# Mutating an Antibody Against a DUF3291 Domain Protein

Our target is a DUF3291 domain-containing protein from Actinomycetes, and the binder is an antibody Fv, one heavy-chain and one light-chain variable domain. Residues are numbered sequentially along each chain as shown.

Target: MPGPVDPLDGPVVVSVTELLADHRRDLPGVVLKGLRMRMGWYAMPGAVGLWLWSLPAKGIGGSISVWASEDDLQRFVGLPHHVDIMKRYGTRSTVRSTKWCADKFEPNLVIERARIWITGRPT

Starting antibody: VH: EVQLVESGGGLVQPGGSLRLSCAASGFNINIYAIHWVRQAPGKGLEWVASINTLFGKTYYADSVKGRFTISADTSKNTAYLQMNSLRAEDTAVYYCARGPLLTSITSGELAYWGQGTLVTVSS VL: DIQMTQSPSSLSASVGDRVTITCRASQSISDDLAWYQQKPGKAPKLLIYSFDSLQSGVPSRFSGSRSGTDFTLTISSLQPEDFATYYCQQIYDRRTTFGQGTKVEIK

Predicted structure:
Amino acid sequence: MPGPVDPLDGPVVVSVTELLADHRRDLPGVVLKGLRMRMGWYAMPGAVGLWLWSLPAKGIGGSISVWASEDDLQRFVGLPHHVDIMKRYGTRSTVRSTKWCADKFEPNLVIERARIWITGRPT
Amino acid sequence: EVQLVESGGGLVQPGGSLRLSCAASGFNINIYAIHWVRQAPGKGLEWVASINTLFGKTYYADSVKGRFTISADTSKNTAYLQMNSLRAEDTAVYYCARGPLLTSITSGELAYWGQGTLVTVSS
Amino acid sequence: DIQMTQSPSSLSASVGDRVTITCRASQSISDDLAWYQQKPGKAPKLLIYSFDSLQSGVPSRFSGSRSGTDFTLTISSLQPEDFATYYCQQIYDRRTTFGQGTKVEIK
Repeated sequence: MPGPVDPLDGPVVVSVTELLADHRRDLPGVVLKGLRMRMGWYAMPGAVGLWLWSLPAKGIGGSISVWASEDDLQRFVGLPHHVDIMKRYGTRSTVRSTKWCADKFEPNLVIERARIWITGRPT
Repeated sequence: EVQLVESGGGLVQPGGSLRLSCAASGFNINIYAIHWVRQAPGKGLEWVASINTLFGKTYYADSVKGRFTISADTSKNTAYLQMNSLRAEDTAVYYCARGPLLTSITSGELAYWGQGTLVTVSS
Repeated sequence: DIQMTQSPSSLSASVGDRVTITCRASQSISDDLAWYQQKPGKAPKLLIYSFDSLQSGVPSRFSGSRSGTDFTLTISSLQPEDFATYYCQQIYDRRTTFGQGTKVEIK
């Protein structure tokens, strides 16, 4: 879903976050927290795009977020709601993330790289 | 304005103890992981320890486990490395560095480094 | 622990040369690799994160690529300020590890 920033030109920072719940029953709570965060997305400074995703059979959920700058990403990471999610589930899960920069926002390329990272765990 | 300043290095005898400090400014250490990385003279980089202050989780390299303790005082925005039972092979420049919170509590790219503090363990 | 093996250990090159440094992980580490430059007496400087993303302020002559567990740092046209030691770091595991380093020297 698009954020308040027009993504026409300029570089972006993409962040992919994955949470592997120790117990699958924790995944619905993570999803609900993600949906609550999505409700505030349209007012988030520097936000360009957001996708929420899950692999329920594996107990994995997460997000793909796109930002106009690194500073905007770091502001988001420090938000109380995001910190609260990390506090609640961080000791009962494995959290992994990646980020990269791109010269321009191209949703199809963002999704493709994110999908490769999410599913391209070593086989 | 992100800065990390190490202090507390010096000369110490084998079996001795020393406490290093990493004073952070321009960010709040309660939402970022802090790492200690050392470099023996003429040698490569070796990760030593990490702390995620949000979860209170700590991690150590096998070479220092049981002898070194990483901690943080969030009210002083400072991380510490308590080094006990020092050995000659612990002689190194010790750097503190900030990792991104979005990565797991044990890893992440280190964009911000201190200047380093020299620890010499003289036998 | 995941071992990171850099090659070569050192190389000699001239200004303008294309330089390639390789880092191989002992197991899959996904995209989770960073590259650092270090000059004598200085802290390491982050060049590349997530195997191919250029850190802000790093010249475009630096690039990174991946083939399976082999990661490559390329300097397309070596400059005088690029003579330094380069390290890779896996950031996949809780117990992060560095490669042994590659020293790039004047030929």

Now the site. One helical stretch offers Gln74, Val77, His82, Val83, Met86 and Lys87: mostly greasy, with polar edges. Beside it runs a strand from Ser93 to Cys101, carrying Arg96, Lys99 and Trp100 and exposing backbone that can hydrogen bond. Arg113 and Trp117 sit on another helical stretch, and Arg121 and Pro122 lie in a loop.

Poses and effects alike are computer predictions judged at the binding interface, not measurements. The starting antibody has no trustworthy predicted placement on the target, so at first we cannot say what its residues touch.

## Light-chain tyrosine 49 to arginine

Tyr49 is a framework residue just before the second light-chain loop. The mutation swaps an aromatic ring for a positive charge. What Tyr49 touches is unknown here.

Predicted affinity falls, and the parent sequence stays as it was. The candidate has no reliable pose either, so contacts cannot tell us why.

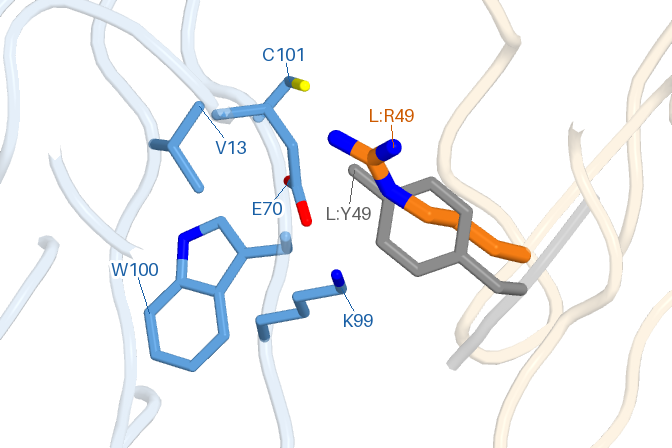
Light-chain tyrosine 49 to arginine, with the old side chain in gray, the new one in orange and target residues Lys99, Trp100 and Cys101 in blue. The close-ups each come from a single predicted structure, whose polar contacts are dashed; the text counts only contacts that most of the models share.

## Heavy-chain tyrosine 32 to isoleucine, leucine 54 to asparagine and glutamate 109 to leucine, with light-chain serine 28 to threonine

Four mutations arrive together, one in each heavy-chain loop and one in the first light-chain loop. Two heavy-chain positions trade polarity for grease, Leu54 does the reverse, and Ser28 gains a methyl group. The old contacts are still unresolved.

This candidate ranks lower than the parent sequence, which we keep. With no dependable pose before or after, the drop cannot be pinned on any one of the four.

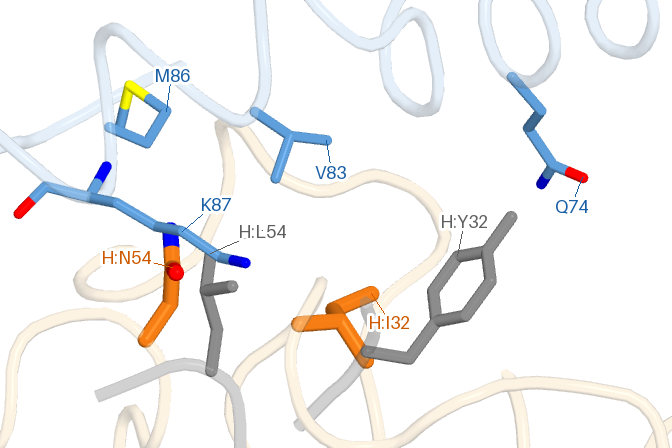
Heavy-chain tyrosine 32 to isoleucine and leucine 54 to asparagine, near target residues Gln74, Val83, Met86 and Lys87.

## Light-chain serine 50 to glutamine

Ser50 opens the second light-chain loop. Glutamine stays polar and uncharged but reaches much further. Again, we have no reliable view of what the serine touches.

The predicted effect is negative, and the parent sequence is unchanged. Glutamine's extra length may not suit this position, but no confident contacts exist to test that.

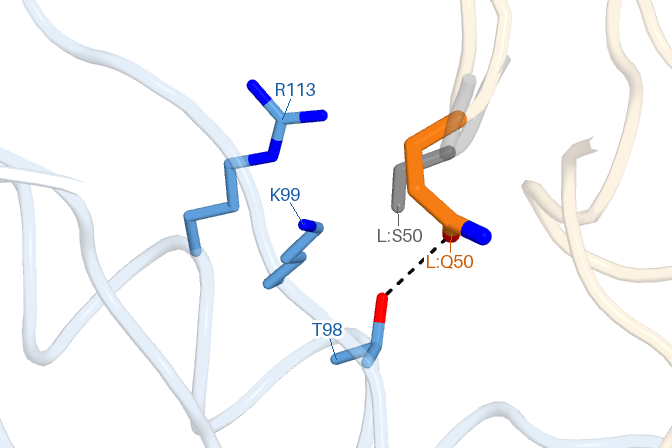
Light-chain serine 50 to glutamine, near target residues Thr98, Lys99 and Arg113.

## Light-chain serine 50 to threonine

The same position gets a smaller change: threonine keeps the hydroxyl and adds one methyl group. The serine's contacts remain unknown.

Computed binding goes up, and this candidate becomes the parent sequence. Its pose can now be read. The Thr50 side chain hydrogen bonds to the backbone of Lys99 and rests against Trp100, while its own backbone hydrogen bonds to Arg113. A likely reason is that threonine is compact enough to offer a hydroxyl and a small greasy surface at once.

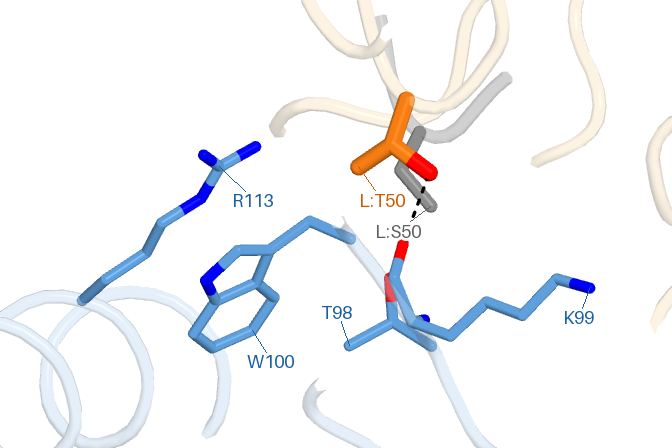
Light-chain serine 50 to threonine, near target residues Thr98, Lys99, Trp100 and Arg113.

## Light-chain aspartate 31 to glutamine

Asp31, in the first light-chain loop, forms a salt bridge with target Arg113. Glutamine gives up that charge for a longer, neutral side chain.

In silico, the candidate outperforms its parent and replaces it. Gln31 hydrogen bonds to both Thr98 and Arg113 and lies against Trp117. The broader set of contacts may outweigh the lost charge pairing. The heavy chain shifts too: Pro100 now meets Lys99 and the Leu102 backbone bonds to Ser97, while Leu101 leaves Gln74.

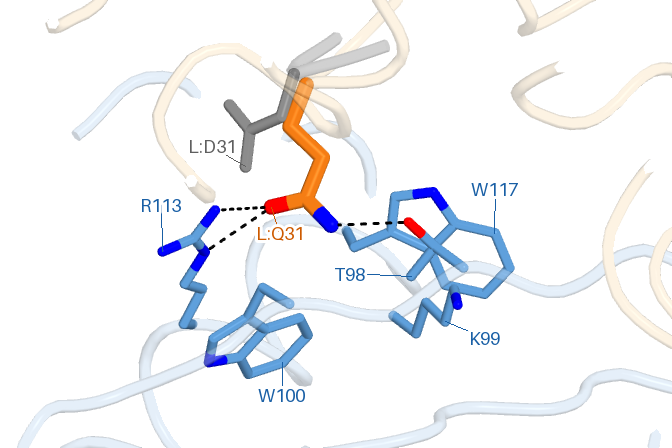
Light-chain aspartate 31 to glutamine, near target residues Thr98, Lys99, Arg113 and Trp117.

## Light-chain serine 53 to leucine

Ser53 is in the second light-chain loop, where its side chain hydrogen bonds to the backbone of Cys101. Leucine is bulkier and purely hydrocarbon.

Predicted affinity falls sharply, so the parent sequence stands. The confident pose disappears. Leucine's side chain cannot hydrogen bond, which probably contributes.

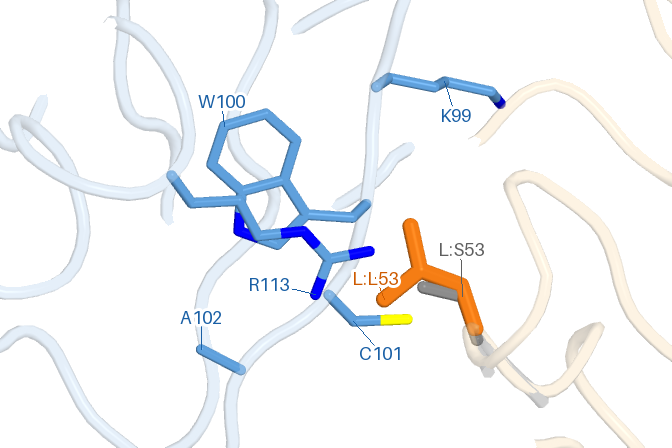
Light-chain serine 53 to leucine, laid onto the earlier design's pose, near target residues Lys99, Trp100 and Cys101.

## Light-chain tyrosine 49 to arginine, threonine 50 to leucine, serine 53 to lysine and leucine 54 to alanine

This candidate rewrites four neighbors. Tyr49 lies against Lys99. Thr50 also touches Lys99, bonds to its backbone, and uses its own backbone to reach Arg113. Ser53 bonds to the backbone of Cys101, and Leu54 only grazes Cys101.

The candidate ranks far lower, and we keep the parent sequence. None of the four new residues has a dependable contact. Two added positive charges near Lys99 and Arg113 may repel, but the mutations cannot be separated.

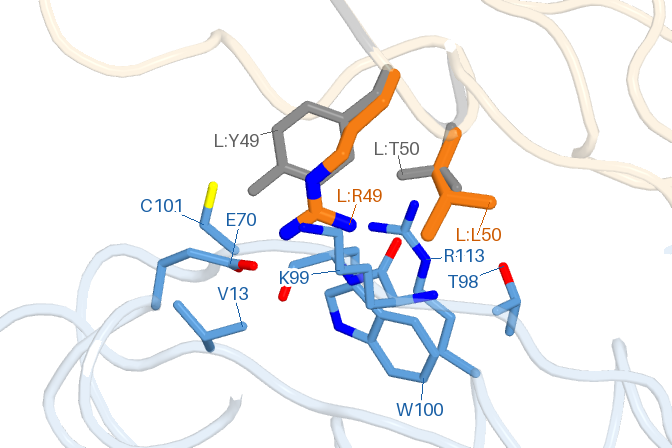
Light-chain tyrosine 49 to arginine and threonine 50 to leucine, laid onto the earlier design's pose, near target residues Lys99, Trp100 and Arg113.

## Heavy-chain leucine 102 to phenylalanine, with light-chain aspartate 32 to glycine, aspartate 93 to serine and arginine 95 to proline

Leu102, in the third heavy-chain loop, touches Val77, and its backbone bonds to Ser97. Light-chain Asp32 hydrogen bonds to Thr98 and Trp117. Asp93 and Arg95 have no steady target contact.

The predicted effect is positive, and this candidate becomes the parent sequence. Phe102 reaches Val77, His82, Val83 and Met86, and Ser93 now meets Pro122. Gly32 and Pro95 touch nothing steadily. Elsewhere, heavy-chain Phe55, Lys57 and Ser104 gain contacts along Ser93 and Val95, while Pro100 loses Lys99 and Gln31 keeps only Arg113. A large aromatic suits the greasy helix, but with four mutations the credit stays shared.

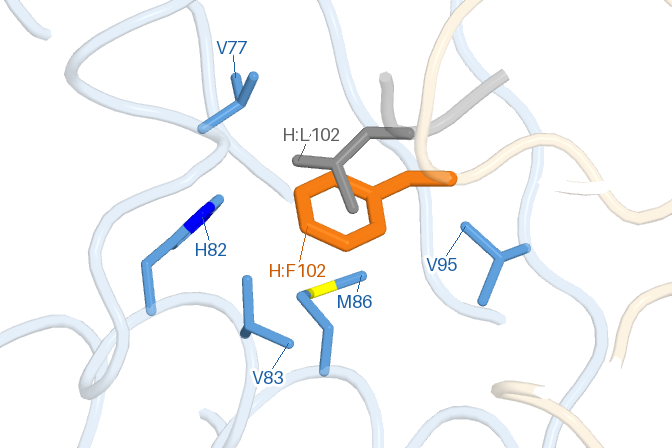
Heavy-chain leucine 102 to phenylalanine, near target residues Val77, His82, Val83, Met86 and Val95.

## Heavy-chain phenylalanine 102 to tryptophan

Phe102 covers Val77, His82, Val83 and Met86. Tryptophan is a larger aromatic.

Computed binding holds level, and the parent sequence is retained. Trp102 keeps all but Val83, and its backbone bonds to Ser97. One aromatic seems to stand in for the other.

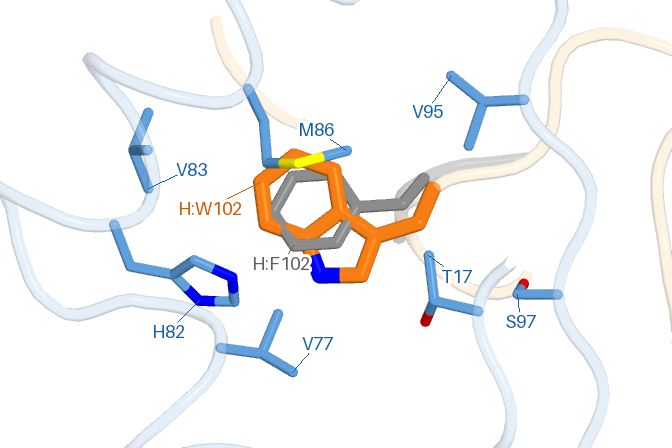
Heavy-chain phenylalanine 102 to tryptophan, near target residues Val77, His82, Val83, Met86 and Ser97.

## Light-chain serine 53 to methionine

Ser53 lies against Trp100 and Cys101 and still bonds to the backbone of Cys101. Methionine is longer and greasier.

The candidate badly underperforms in silico, leaving the parent sequence in place. Met53 still touches both residues, but the hydrogen bond is gone, a plausible part of the cost. Farther away, Ile31 loses Val83 and Glu109 loses its salt bridge with Lys99, though light-chain Tyr92 gains Arg121.

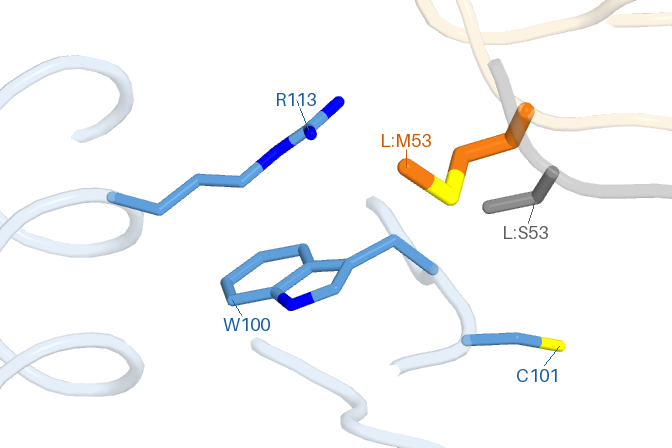
Light-chain serine 53 to methionine, near target residues Trp100, Cys101 and Arg113.

## Light-chain tyrosine 49 to glutamate

Tyr49 rests on Lys99. Glutamate brings a negative charge to a positive neighbor.

Predicted affinity falls, so the parent sequence remains. Yet Glu49 still touches Lys99 and adds a salt bridge with it. The contacts alone do not explain the loss.

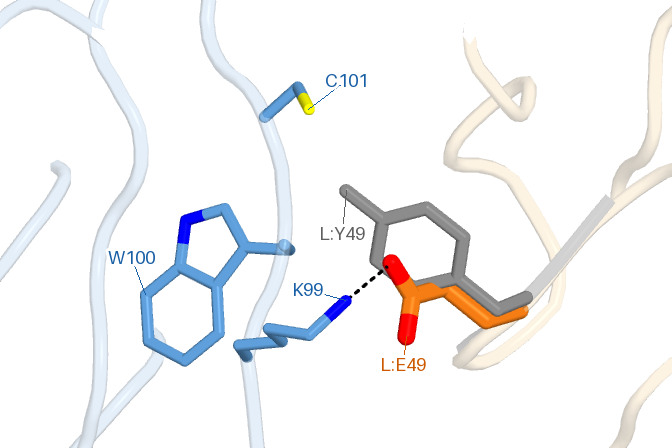
Light-chain tyrosine 49 to glutamate, near target residues Lys99, Trp100 and Cys101.

## Heavy-chain isoleucine 31 to leucine and isoleucine 105 to asparagine, with light-chain threonine 50 to serine and serine 93 to aspartate

Ile31 touches Val83, and Ile105 touches Thr94 and Arg96. Thr50 bonds to Lys99 and Arg113, and Ser93 meets Pro122.

The candidate ranks about even with the parent sequence, which stays. Leu31 and Asp93 preserve the old contacts, and Ser50 keeps both bonds and adds one to Thr98. Asn105 has no steady contact. Gains may offset losses, but the bundle hides each mutation's share.

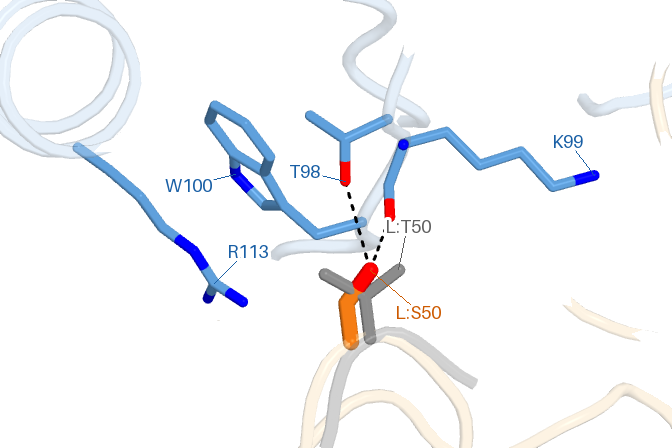
Light-chain threonine 50 to serine, near target residues Thr98, Lys99, Trp100 and Arg113.

## Light-chain phenylalanine 51 to leucine

Phe51 makes only marginal contact with Arg113. Leucine is smaller and not aromatic.

The predicted effect is neutral, and the parent sequence carries on. Leu51 touches nothing steadily; there was probably little to lose.

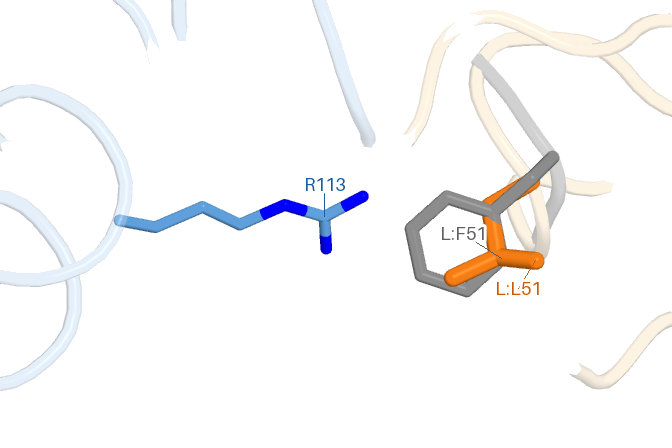
Light-chain phenylalanine 51 to leucine, near target residue Arg113.

## Heavy-chain leucine 101 to glutamate

Leu101 lies against Val77. Glutamate puts a charge beside that greasy residue.

Predicted affinity barely moves, and we keep the parent sequence. Glu101 still touches Val77, perhaps through the hydrocarbon part of its side chain.

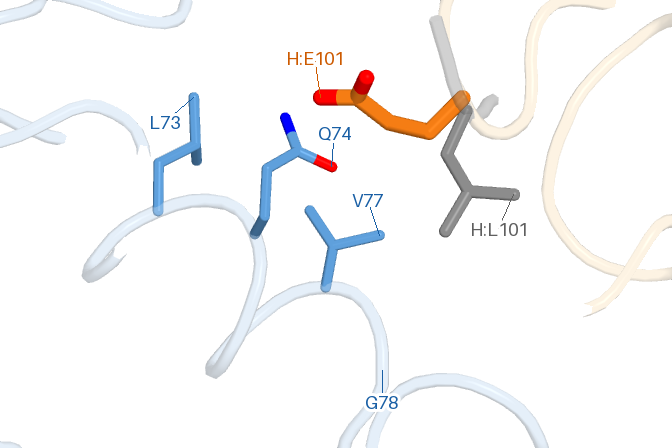
Heavy-chain leucine 101 to glutamate, near target residues Leu73, Gln74, Val77 and Gly78.

## Heavy-chain isoleucine 31 to proline, leucine 101 to isoleucine, phenylalanine 102 to tyrosine and serine 104 to histidine

Ile31 touches Val83, Leu101 touches Val77, and Phe102 covers the helix from Val77 to Met86. Ser104 bonds to Val95 through both backbone and side chain.

Computed binding goes down steeply, and the parent sequence survives. Pro31 makes only slight contact, and Ile101 keeps Val77. Tyr102 loses Val83 and Met86, while His104 touches Val95 without either hydrogen bond. Those losses may add up, but no single mutation can be blamed.

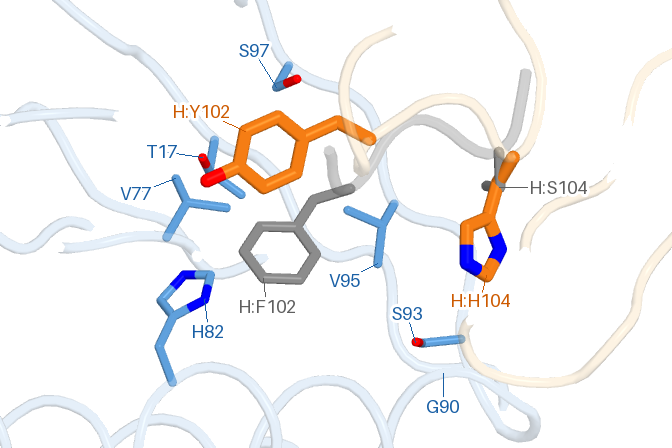
Heavy-chain phenylalanine 102 to tyrosine and serine 104 to histidine, near target residues Val77, His82, Val95 and Ser97.

## The overall best sequence

The best design is the candidate that brings in Phe102, along with light-chain Gly32, Ser93 and Pro95, on top of Thr50 and Gln31. It ranks far higher than the starting antibody, with a confident predicted interface.

Final antibody: VH: EVQLVESGGGLVQPGGSLRLSCAASGFNINIYAIHWVRQAPGKGLEWVASINTLFGKTYYADSVKGRFTISADTSKNTAYLQMNSLRAEDTAVYYCARGPLFTSITSGELAYWGQGTLVTVSS VL: DIQMTQSPSSLSASVGDRVTITCRASQSISQGLAWYQQKPGKAPKLLIYTFDSLQSGVPSRFSGSRSGTDFTLTISSLQPEDFATYYCQQIYSRPTTFGQGTKVEIK

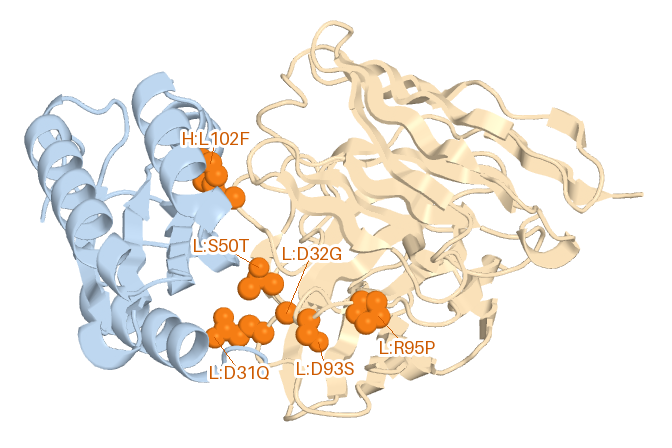
The whole final complex, target in pale blue and binder in pale orange, with side chains that differ from the start shown as orange spheres.

## What this target wants from a binder

The predictions favor a heavy chain that covers the greasy helix and a light chain that hydrogen bonds along the strand. At heavy-chain 102, phenylalanine or tryptophan serves about equally well; tyrosine appears only in a losing bundle, so its own effect is open. Heavy-chain 101 tolerates leucine or glutamate. Ser104 bonds to Val95, and it seems prudent to keep it.

On the light chain, keep Ser53: leucine and methionine each cost a great deal when tried alone. Keep Tyr49 too, since arginine and glutamate both rank lower. At position 50, favor a small hydroxyl residue. Threonine beats serine in the one direct comparison, glutamine loses, and leucine fails only in company. At 31, neutral glutamine is preferred to aspartate for meeting Arg113. Position 51 matters little.

Above all, avoid bulky side chains that give up a hydrogen bond to the strand, and don't assume that an added salt bridge will improve predicted binding.